Designing an antibody against a DUF1499 domain-containing protein

The target is a DUF1499 domain-containing protein from Alphaproteobacteria.

Target sequence: MDFATLALTWKPNQFLVLPAGFAAKARAHLVSPSFGRPPDQVLDALKRVALAEPRTALLAEDRAKRRLALVQRSKTFRFPDYIDVEAVPLTGGQTALAIYSRARFGIRDFGVNRARVERWLAALKRELG

Starting antibody Fv, with heavy (HC) and light (LC) chains each numbered sequentially: VH: EVQLVESGGGLVQPGGSLRLSCAASGLTDNNDNWRWVRQAPGKGLEWVSLILFDGNTSYADSVKGRFIISRHNSKNILYLQMNSLRAEDTAVYFCARDLGGGDELVWGQGTAVTVSA VL: DIQLTQSPSFLSASVGDRVTITCRASQGINDELAWYQQKPGRAPKLLIYAADTLASGVPSRFSGSGSGTVFTLTISSLQPEDFATYYCQQEFRLPLTFGQGTKLEIK

Backbone model:
């Protein structure tokens, strides 16, 4: 996922987080916190937090580009939500995240993608402090 | 099973008004999204308007300011108020409803509107 | 606005043939493309959504592929009931837009 060129749909079924000052075409819904850890550590922690949740799987990992692609499926009908992540190195040994979480199907997600990303960021803050 | 039935079409003079209705049956509950799509004689499909579950509306530029989409949630009826009608508004008008899940978009059979002197 | 251009606009084929219809978007739309079948005097019927996902009750001879700007609808072995007009539609941005249609007729 190239977060600089990403364009959002009109549908209220997606949630985008970007680092402060990140040059992108889309307007983020939330500005990423920064973490005082190297990008690899932040990305590995995010991967652990995400894969601990039910029906969540890793689709792809590109360590050279510090990127993950994940899927989380709903319980009954197994509809996929896709999550793309990039760990973005900042100055001063800080790392921020670009995260795009969205439903593949339908128009409305009932706040599921926002809730997922906020939950993952909260868990990262607890782990990486 | 969900069925949609449109009504309110007919013959009207330019500058006139019509109100289209789309009644849904077989539904139990809804935060669904609705849309109107039209098809002029011998032409392709054209999106007209959308109303989301939260009441937000959107319109094609060709009808903006003249058409008003609305709904009555407890009656499961969608409306399209068409004002300042023009000859180019002549079409069959279909309603459609997204029942959620991403793979269910139910269509009505359409109602014909003719705008002619 | 996002323009969708279908090719061919008209296609003549025989029962049993494999048919491919292409839809090209004027800009990237990810996988936000649907395919519809329409017979004269009838409402459109959804065949494919999200570029490659078969709608409920649609025969498996229909398939979709593509992402970004180029998409295809394939019918692997035409049946008599498949002679219709086919439309693509993007759901990436408002206004929602349709391709101009592909009329598929019996040879």
């Amino acid at each position: 996922m190239d977060f600089a060129t990403l364009a959002l749909t009109w549908k209220p079924n997606q949630f985008l987080v970007l680092p402060a000052g990140f040059a992108a075409k889309a307007r983020a819904h939330l500005v990423s916190p920064s973490f005082g850890r190297p990008p690899d550590q932040v990305l590995d922690a995010l991967k652990r937090v995400a894969l601990a949740e039910p029906r969540t799987a890793l689709l792809a990992e590109d360590r050279a580009k510090r990127r993950l692609a994940l899927v989380q499926r709903s319980k009954t009908f197994r509809f996929p939500d896709y999550i793309d992540v990039e760990a973005v190195p900042l100055t001063g040994g800080q790392t921020a995240l670009a995260i795009y979480s969205r439903a593949r199907f339908g128009i409305r997600d009932f706040g599921v993608n926002r809730a997922r990303v906020e939950r993952w960021l909260a868990a990262l803050k607890r782990e990486l402090g | 099973e969900v069925q949609l039935v449109e009504s309110g079409g007919g013959l009207v003079q330019p500058g006139g008004s019509l109100r289209l209705s789309c009644a849904a049956s077989g539904l139990t509950d809804n935060n669904d999204n609705w849309r109107w799509v039209r098809q002029a004689p011998g032409k392709g499909l054209e999106w007209v308007s959308l109303i989301l579950f939260d009441g937000n509306t959107s319109y094609a530029d060709s009808v903006k300011g003249r058409f008003i989409i609305s709904r009555h949630n407890s009656k499961n009826i969608l409306y399209l108020q068409m004002n300042s009608l023009r000859a180019e508004d002549t079409a069959v008008y279909f309603c459609a409803r997204d029942l959620g899940g991403g793979d269910e978009l139910v269509w009505g059979q359409g109602t014909a509107v003719t705008v002619s002197a | 606005d996002i323009q969708l251009t279908q090719s061919p606009s008209f296609l003549s084929a025989s029962v049993g043939d494999r048919v491919t219809i292409t839809c090209r978007a004027s800009q990237g739309i990810n996988d936000e493309l649907a395919w519809y079948q329409q017979k004269p005097g009838r409402a459109p019927k959804l065949l494919i959504y999200a570029a490659d996902t078969l709608a409920s009750g649609v025969p498996s001879r229909f398939s979709g592929s593509g992402s970004g700007t180029v998409f295809t609808l394939t019918i692997s072995s035409l049946q008599p009931e498949d002679f219709a007009t086919y439309y693509c539609q993007q759901e990436f941005r408002l206004p929602l837009t349709f391709g101009q249609g592909t009329k598929l007729e019996i040879k």

Every structure here, and every gain, loss or lack of change in binding, is a computational estimate rather than a measurement.

What happens with HC G101L? In the starting design, HC Gly101 in CDR-H3 only grazes target Phe79. The substitution is predicted to boost binding greatly. Leucine packs against target Phe77 and Phe79, and nearby HC Asp103 gains a hydrogen bond to the backbone of target Gly106. The likely benefit is covering an aromatic patch that glycine, with no side chain, leaves open. This design becomes the parent sequence, the basis for further substitutions and comparisons.

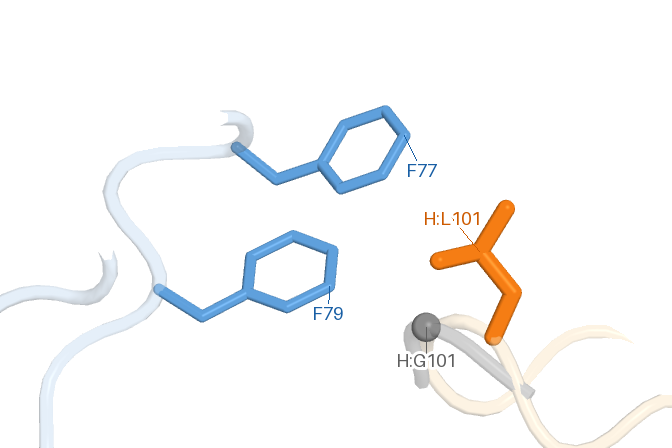
HC G101L with target Phe77 and Phe79, with close-ups showing the old side chain in gray, the new one in orange and target residues in blue. The close-ups each come from a single predicted structure, whose polar contacts are dashed; only those that persist from model to model count as bonds in the text.

How does LC D31S fare, given that this CDR-L1 aspartate forms a salt bridge with target Arg104? It is predicted to boost binding. Serine makes no lasting contact with the target, and HC Leu101 loses its packing on target Phe79, so the contacts do not explain the gain. LC Ser31 joins the parent sequence.

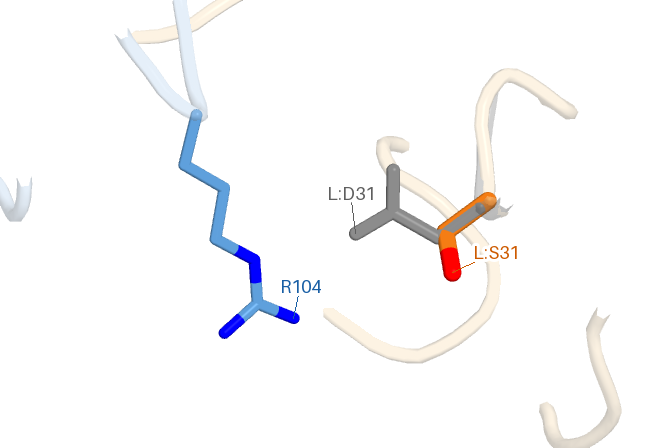
LC D31S with target Arg104.

What about HC L52F together with LC S31D? HC Leu52 in CDR-H2 rests against target Trp10, while LC Ser31 has no stable partner. The pair is predicted to diminish binding sharply, and no reliable complex emerges. Since earlier designs dock with LC Asp31, the bulkier phenylalanine is the likelier culprit, though this design does not isolate it. Neither is kept.

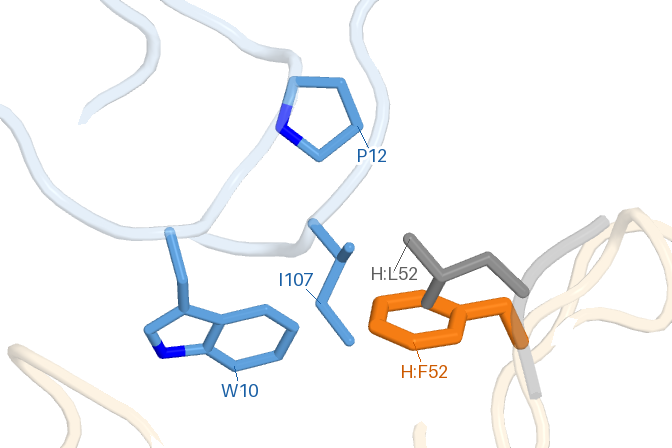
HC L52F with target Trp10, Pro12 and Ile107.

What follows from combining HC L50E and LC E91P? HC Leu50 packs on target Trp10, and LC Glu91 in CDR-L3 hydrogen bonds to the same tryptophan through its backbone. A large loss of binding is predicted, and the antibody docks differently. HC Glu50 now forms a salt bridge with target Arg108, while LC Pro91 lies against target Trp10 and Pro12 and makes a backbone hydrogen bond to Arg108. Adding a charge and a rigid proline around Trp10 may spoil the original fit. The parent sequence stands.

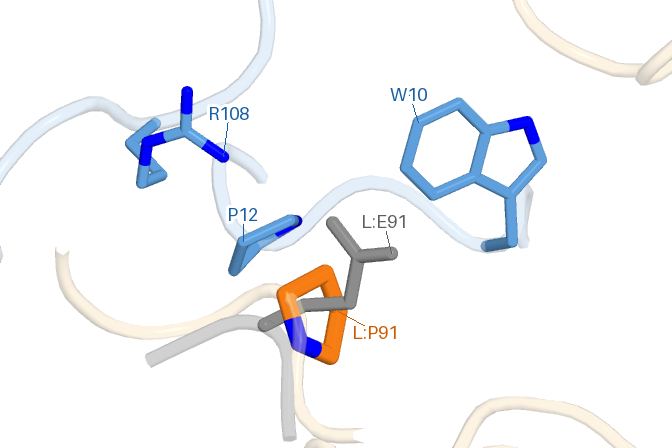
LC E91P with target Trp10, Pro12 and Arg108, with the parent superimposed on the variant's pose.

Does HC G102T make a difference? This CDR-H3 glycine lightly brushes target Phe79, Phe105 and Gly106. Predicted binding stays about the same. Threonine packs on target Phe79, but the added contact apparently brings little net benefit, and glycine is retained.

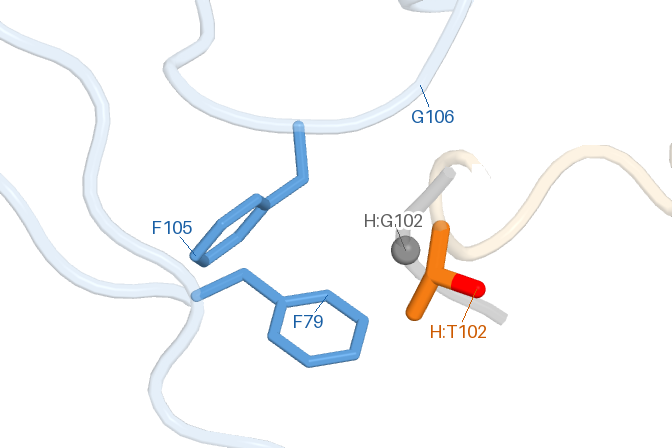
HC G102T with target Phe79, Phe105 and Gly106.

How do LC E32D, Y49V and F92I perform together? LC Glu32 packs on target Thr9 and pairs with Lys11, and the framework residue LC Tyr49 leans on target Phe105. LC Phe92 covers target Ala7 and Thr9 and shares a backbone hydrogen bond with Trp10. The trio is predicted to diminish binding severely, leaving no dependable placement for the antibody. All three side chains shrink, which may pull them out of reach of their partners, but their effects cannot be separated. The design is dropped.

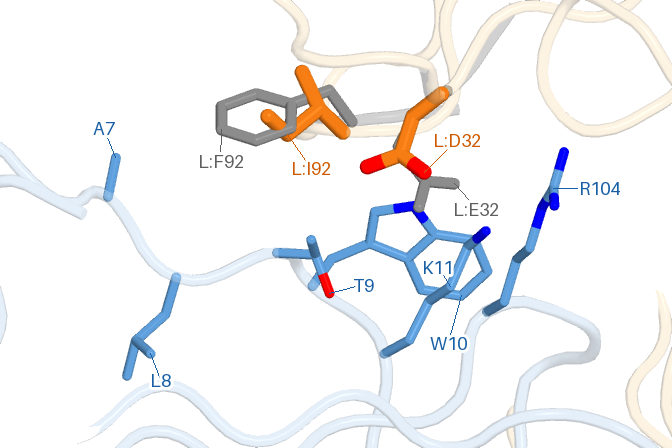
LC F92I and E32D with target Ala7 through Lys11 and Arg104.

What do HC N30D and N33A do in CDR-H1? HC Asn30 just reaches target Arg108, and HC Asn33 packs against target Ile107. Together they are predicted to boost binding. Asp30 has no steady partner in this model and Ala33 only skims Ile107, but HC Asp32 now packs on target Arg108 and HC Leu101 regains target Phe79. A smaller side chain may let the loop settle, or extra negative charge may suit the nearby arginine. Both substitutions enter the parent sequence.

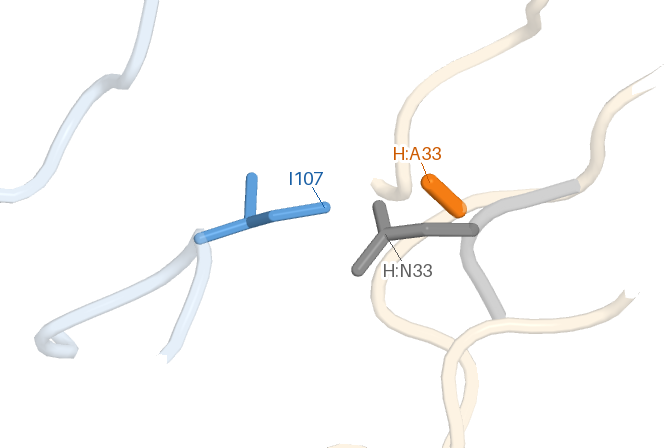
HC N33A with target Ile107.

What is the effect of HC D32G, A33I and L50E? HC Asp32 lies against target Ile107 and Arg108, Ala33 has a glancing contact with Ile107, and Leu50 sits on target Trp10. Binding is predicted to diminish steeply, with no trustworthy model of the complex. Lost packing, crowding or a charge beside the tryptophan could each contribute. Both designs with HC Glu50 fare badly, though neither tests it alone. Nothing is carried forward.

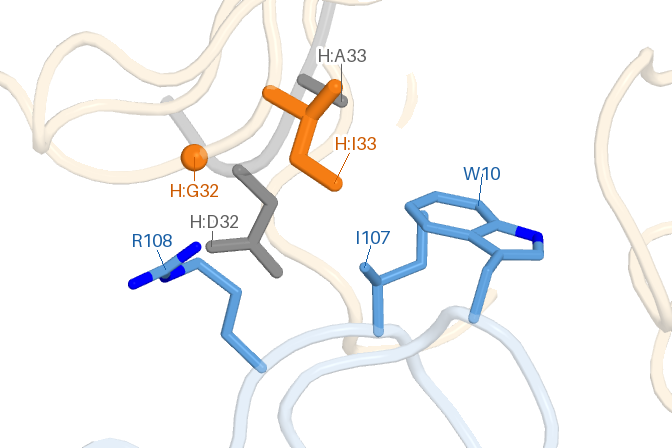
HC A33I and D32G with target Trp10, Ile107 and Arg108.

Where does LC F92G lead? The phenylalanine packs on target Ala7 and Thr9, and its backbone bonds with that of Trp10. This substitution is predicted to diminish binding. Glycine preserves the hydrogen bond but loses the packing, suggesting that the ring contributes in its own right, perhaps also by keeping the loop less flexible. Phenylalanine stays.

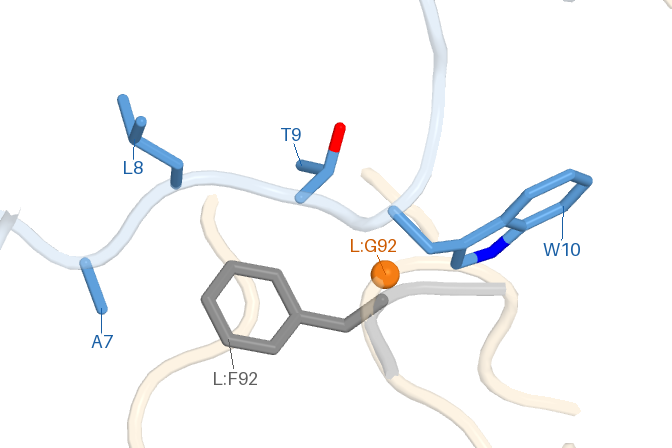
LC F92G with target Ala7, Leu8, Thr9 and Trp10.

How does the combination of HC L52I, HC L105K and LC S31D turn out? HC Leu52 contacts target Trp10, whereas HC Leu105 in CDR-H3 and LC Ser31 have no persistent target contacts. The combination is predicted to boost binding. HC Ile52 still packs on Trp10, HC Lys105 has no stable partner, and LC Asp31 restores the salt bridge with target Arg104. HC Asp32 also gains a hydrogen bond to the backbone of target Ile107. Isoleucine may fit more snugly, but no single substitution can take the credit, especially as removing that salt bridge was favorable earlier. This becomes the parent sequence, in whose model HC Asp30 pairs with target Arg108.

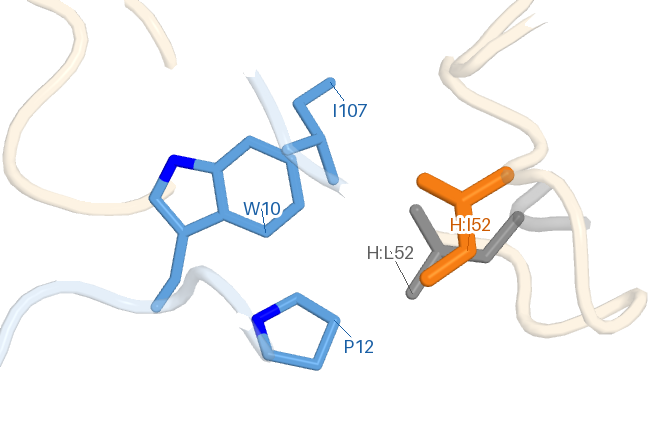
HC L52I with target Trp10, Pro12 and Ile107.

What comes of HC F53L, HC D103L and LC E91M? HC Phe53 packs on target Pro12 and Arg108, HC Asp103 touches target Phe105 and bonds to the Gly106 backbone, and LC Glu91 makes its backbone bond to target Trp10. The set is predicted to diminish binding substantially. LC Met91 keeps its bond, but HC Leu53 loses Pro12, and HC Leu103 packs on target Phe79 and Phe105 without the Gly106 bond. CDR-H1 gains contacts with target Phe110 and a backbone bond to Arg108, while losing its Arg108 salt bridge and the hold of HC Asp32 on Ile107. The new contacts seem a poor exchange, and the design is set aside.

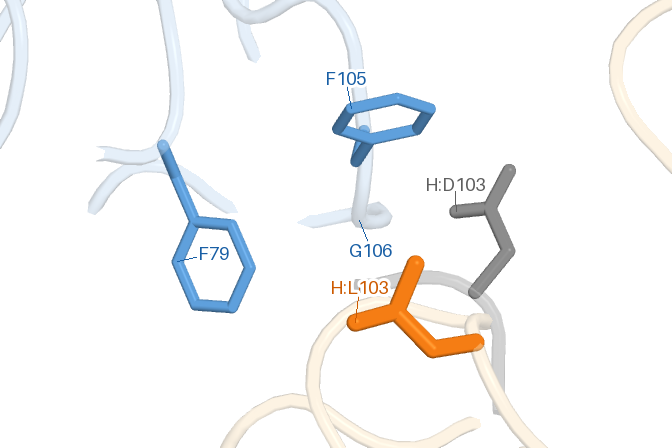
HC D103L with target Phe79, Phe105 and Gly106.

Does HC L101V change anything, with leucine spanning target Phe77 and Phe79? Binding is predicted to be essentially unchanged. Valine reaches only Phe79, which suggests that a compact aliphatic group there supplies most of the benefit. The parent sequence keeps leucine.

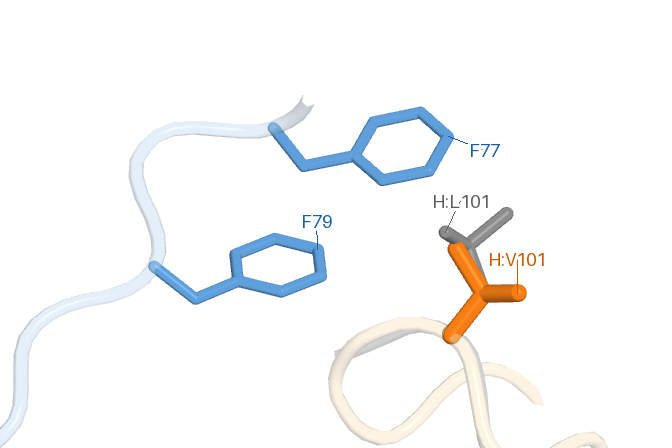
HC L101V with target Phe77 and Phe79.

And HC I52F, where isoleucine packs on target Trp10? On its own, it is predicted to diminish binding dramatically. Phenylalanine touches target Trp10 and Ile107, and HC Asn31 picks up target Phe110. However, HC Asp30 loses its salt bridge to target Arg108, HC Asp32 stops packing on Ile107, and HC Phe53 leaves target Pro12. The ring seems too large for this spot and probably displaces its neighbors, consistent with the earlier L52F design. Isoleucine remains.

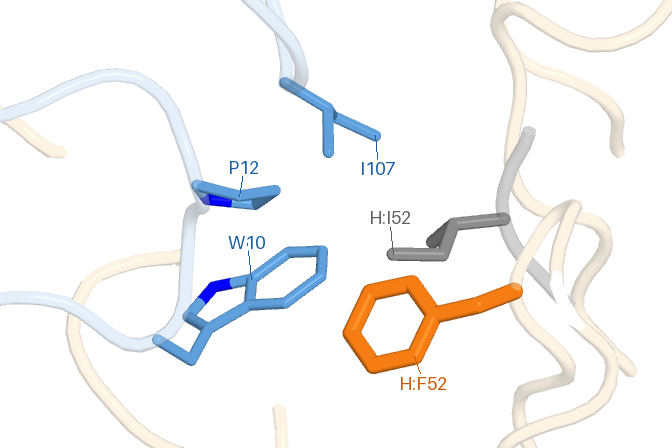
HC I52F with target Trp10, Pro12 and Ile107.

How do HC L101F and G102Q work as a pair? HC Leu101 covers target Phe77 and Phe79, while Gly102 sits at the fringe of target Phe79, Phe105 and Gly106. The prediction is diminished binding. HC Phe101 packs on target Phe79 and Phe110 and forms a backbone bond with Gly106, and HC Gln102 also meets Phe79. The Phe77 contact disappears, as does the bond from HC Asp32 to target Ile107. The combined bulk may shift the loop, and neither substitution is adopted.

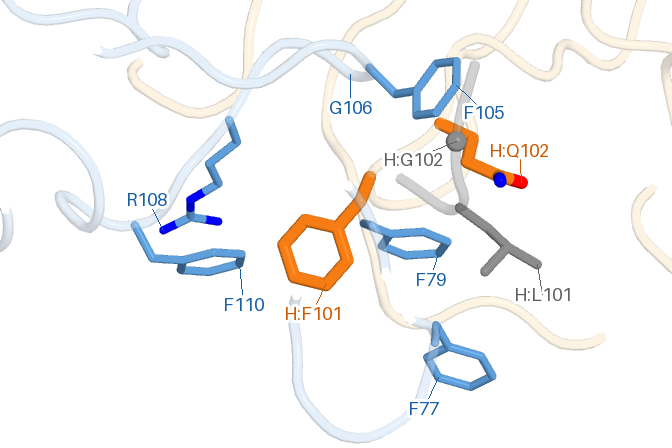
HC L101F and G102Q with target Phe77, Phe79, Phe105, Gly106, Arg108 and Phe110.

What results from HC R35F with LC L94T? HC Arg35 scarcely reaches target Ile107, and LC Leu94 packs on target Trp10. These are predicted to diminish binding. HC Phe35 makes no lasting contact, while LC Thr94 still touches Trp10. The salt bridge to target Arg108 passes from HC Asp30 to Asp32, which loses its bond to target Ile107. LC Arg93 gains a bond to the target Leu8 backbone, and LC Thr53 leaves target Phe105. Threonine may cover the tryptophan less well, or the arginine may support nearby loops. The parent sequence is unchanged.

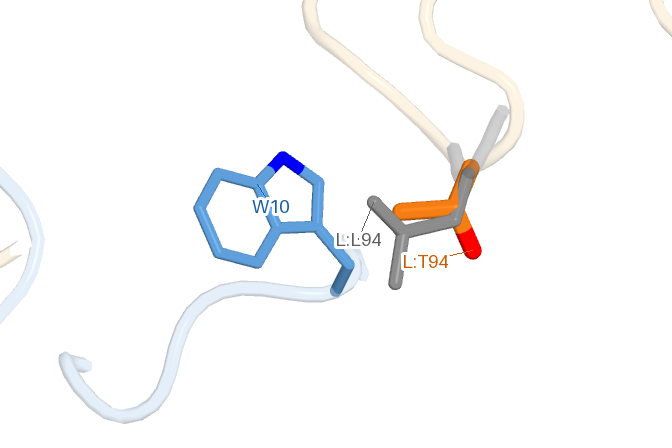
LC L94T with target Trp10.

What about HC R35T alongside LC A50Y? HC Arg35 is in marginal contact with target Ile107, while LC Ala50 in CDR-L2 packs on target Phe105 and makes a backbone bond to Arg104. Predicted binding diminishes by a wide margin. HC Thr35 has no steady partner, and LC Tyr50 merely packs on Arg104. LC Arg93 again bonds to target Leu8, but CDR-H3 loses packing on target Phe77, Phe105 and Ile107. Tyrosine may wedge the surfaces apart, although losing the arginine could also matter. Both are discarded.

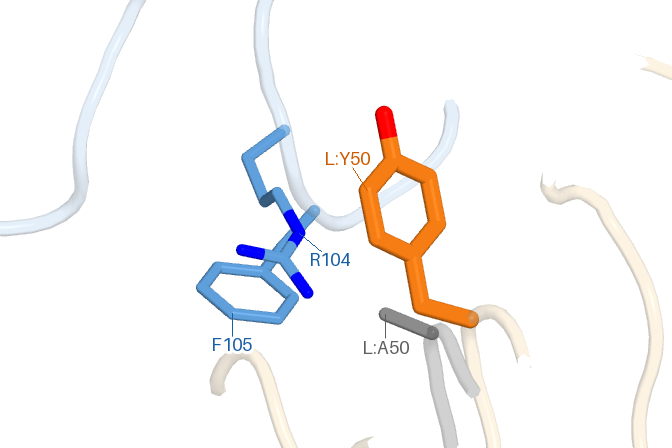
LC A50Y with target Arg104 and Phe105.

What happens when HC D98Y, HC L101M and LC F92D are combined? HC Asp98 packs on target Ile107, and HC Leu101 on target Phe77 and Phe79. LC Phe92 covers target Ala7, Leu8 and Thr9 while bonding to the Trp10 backbone. This design is predicted to diminish binding heavily, and it yields no convincing docked structure. Replacing the useful LC Phe92 ring with a charge is a plausible cause, as is added bulk in CDR-H3. The parent sequence is retained.

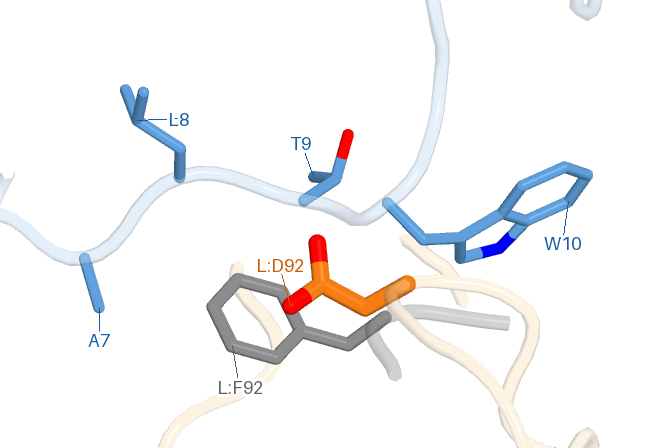
LC F92D with target Ala7 through Trp10, with the variant superimposed on the parent's pose.

The best design overall carries HC N30D, N33A, L52I, G101L and L105K, with the LC back at its starting sequence. It is predicted to bind far better than the start, through a confidently modelled interface.

Final sequence: VH: EVQLVESGGGLVQPGGSLRLSCAASGLTDDNDAWRWVRQAPGKGLEWVSLIIFDGNTSYADSVKGRFIISRHNSKNILYLQMNSLRAEDTAVYFCARDLGLGDEKVWGQGTAVTVSA VL: DIQLTQSPSFLSASVGDRVTITCRASQGINDELAWYQQKPGRAPKLLIYAADTLASGVPSRFSGSGSGTVFTLTISSLQPEDFATYYCQQEFRLPLTFGQGTKLEIK

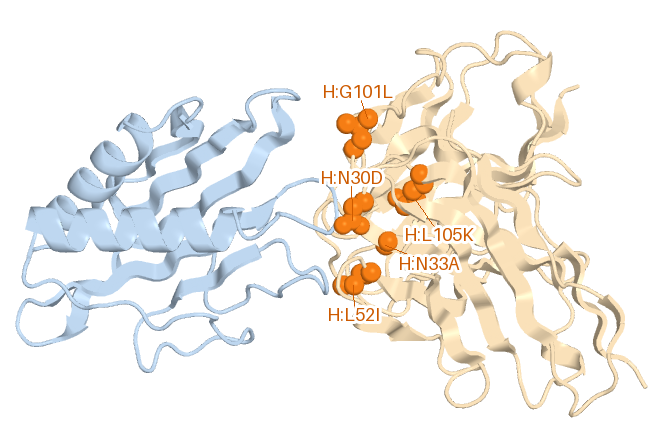
The final complex, with the target in pale blue, the antibody in pale orange and side chains that differ from the start as orange spheres.

For this target, the predictions favor aliphatic side chains around its Trp10, supplied by HC Leu50 and Ile52 and LC Leu94 and Leu96. The target's Phe79 patch suits leucine or valine at HC 101, the clearest single gain. Aromatic rings serve at LC 92 against target Ala7 to Thr9, at HC 53 against target Pro12 and Arg108, and at LC 49 against target Phe105, beside a small LC Ala50.

The favored design also meets the target's basic residues with acids: HC Asp30 for Arg108, LC Glu32 for Lys11, and LC Asp52 and Asp31 for Arg104, although Asp31 appears dispensable. HC Asp32 and Asp103 bond to the target backbone from Gly106 to Arg108, and HC Asp98 packs on Ile107.

The predictions argue most directly against phenylalanine at HC 52 and glycine at LC 92. With less certainty, because they appear only in combinations, they disfavor glutamate at HC 50, proline at LC 91, tyrosine at LC 50 and replacing HC Arg35. Added bulk looks worthwhile where it fills open space without dislodging existing contacts.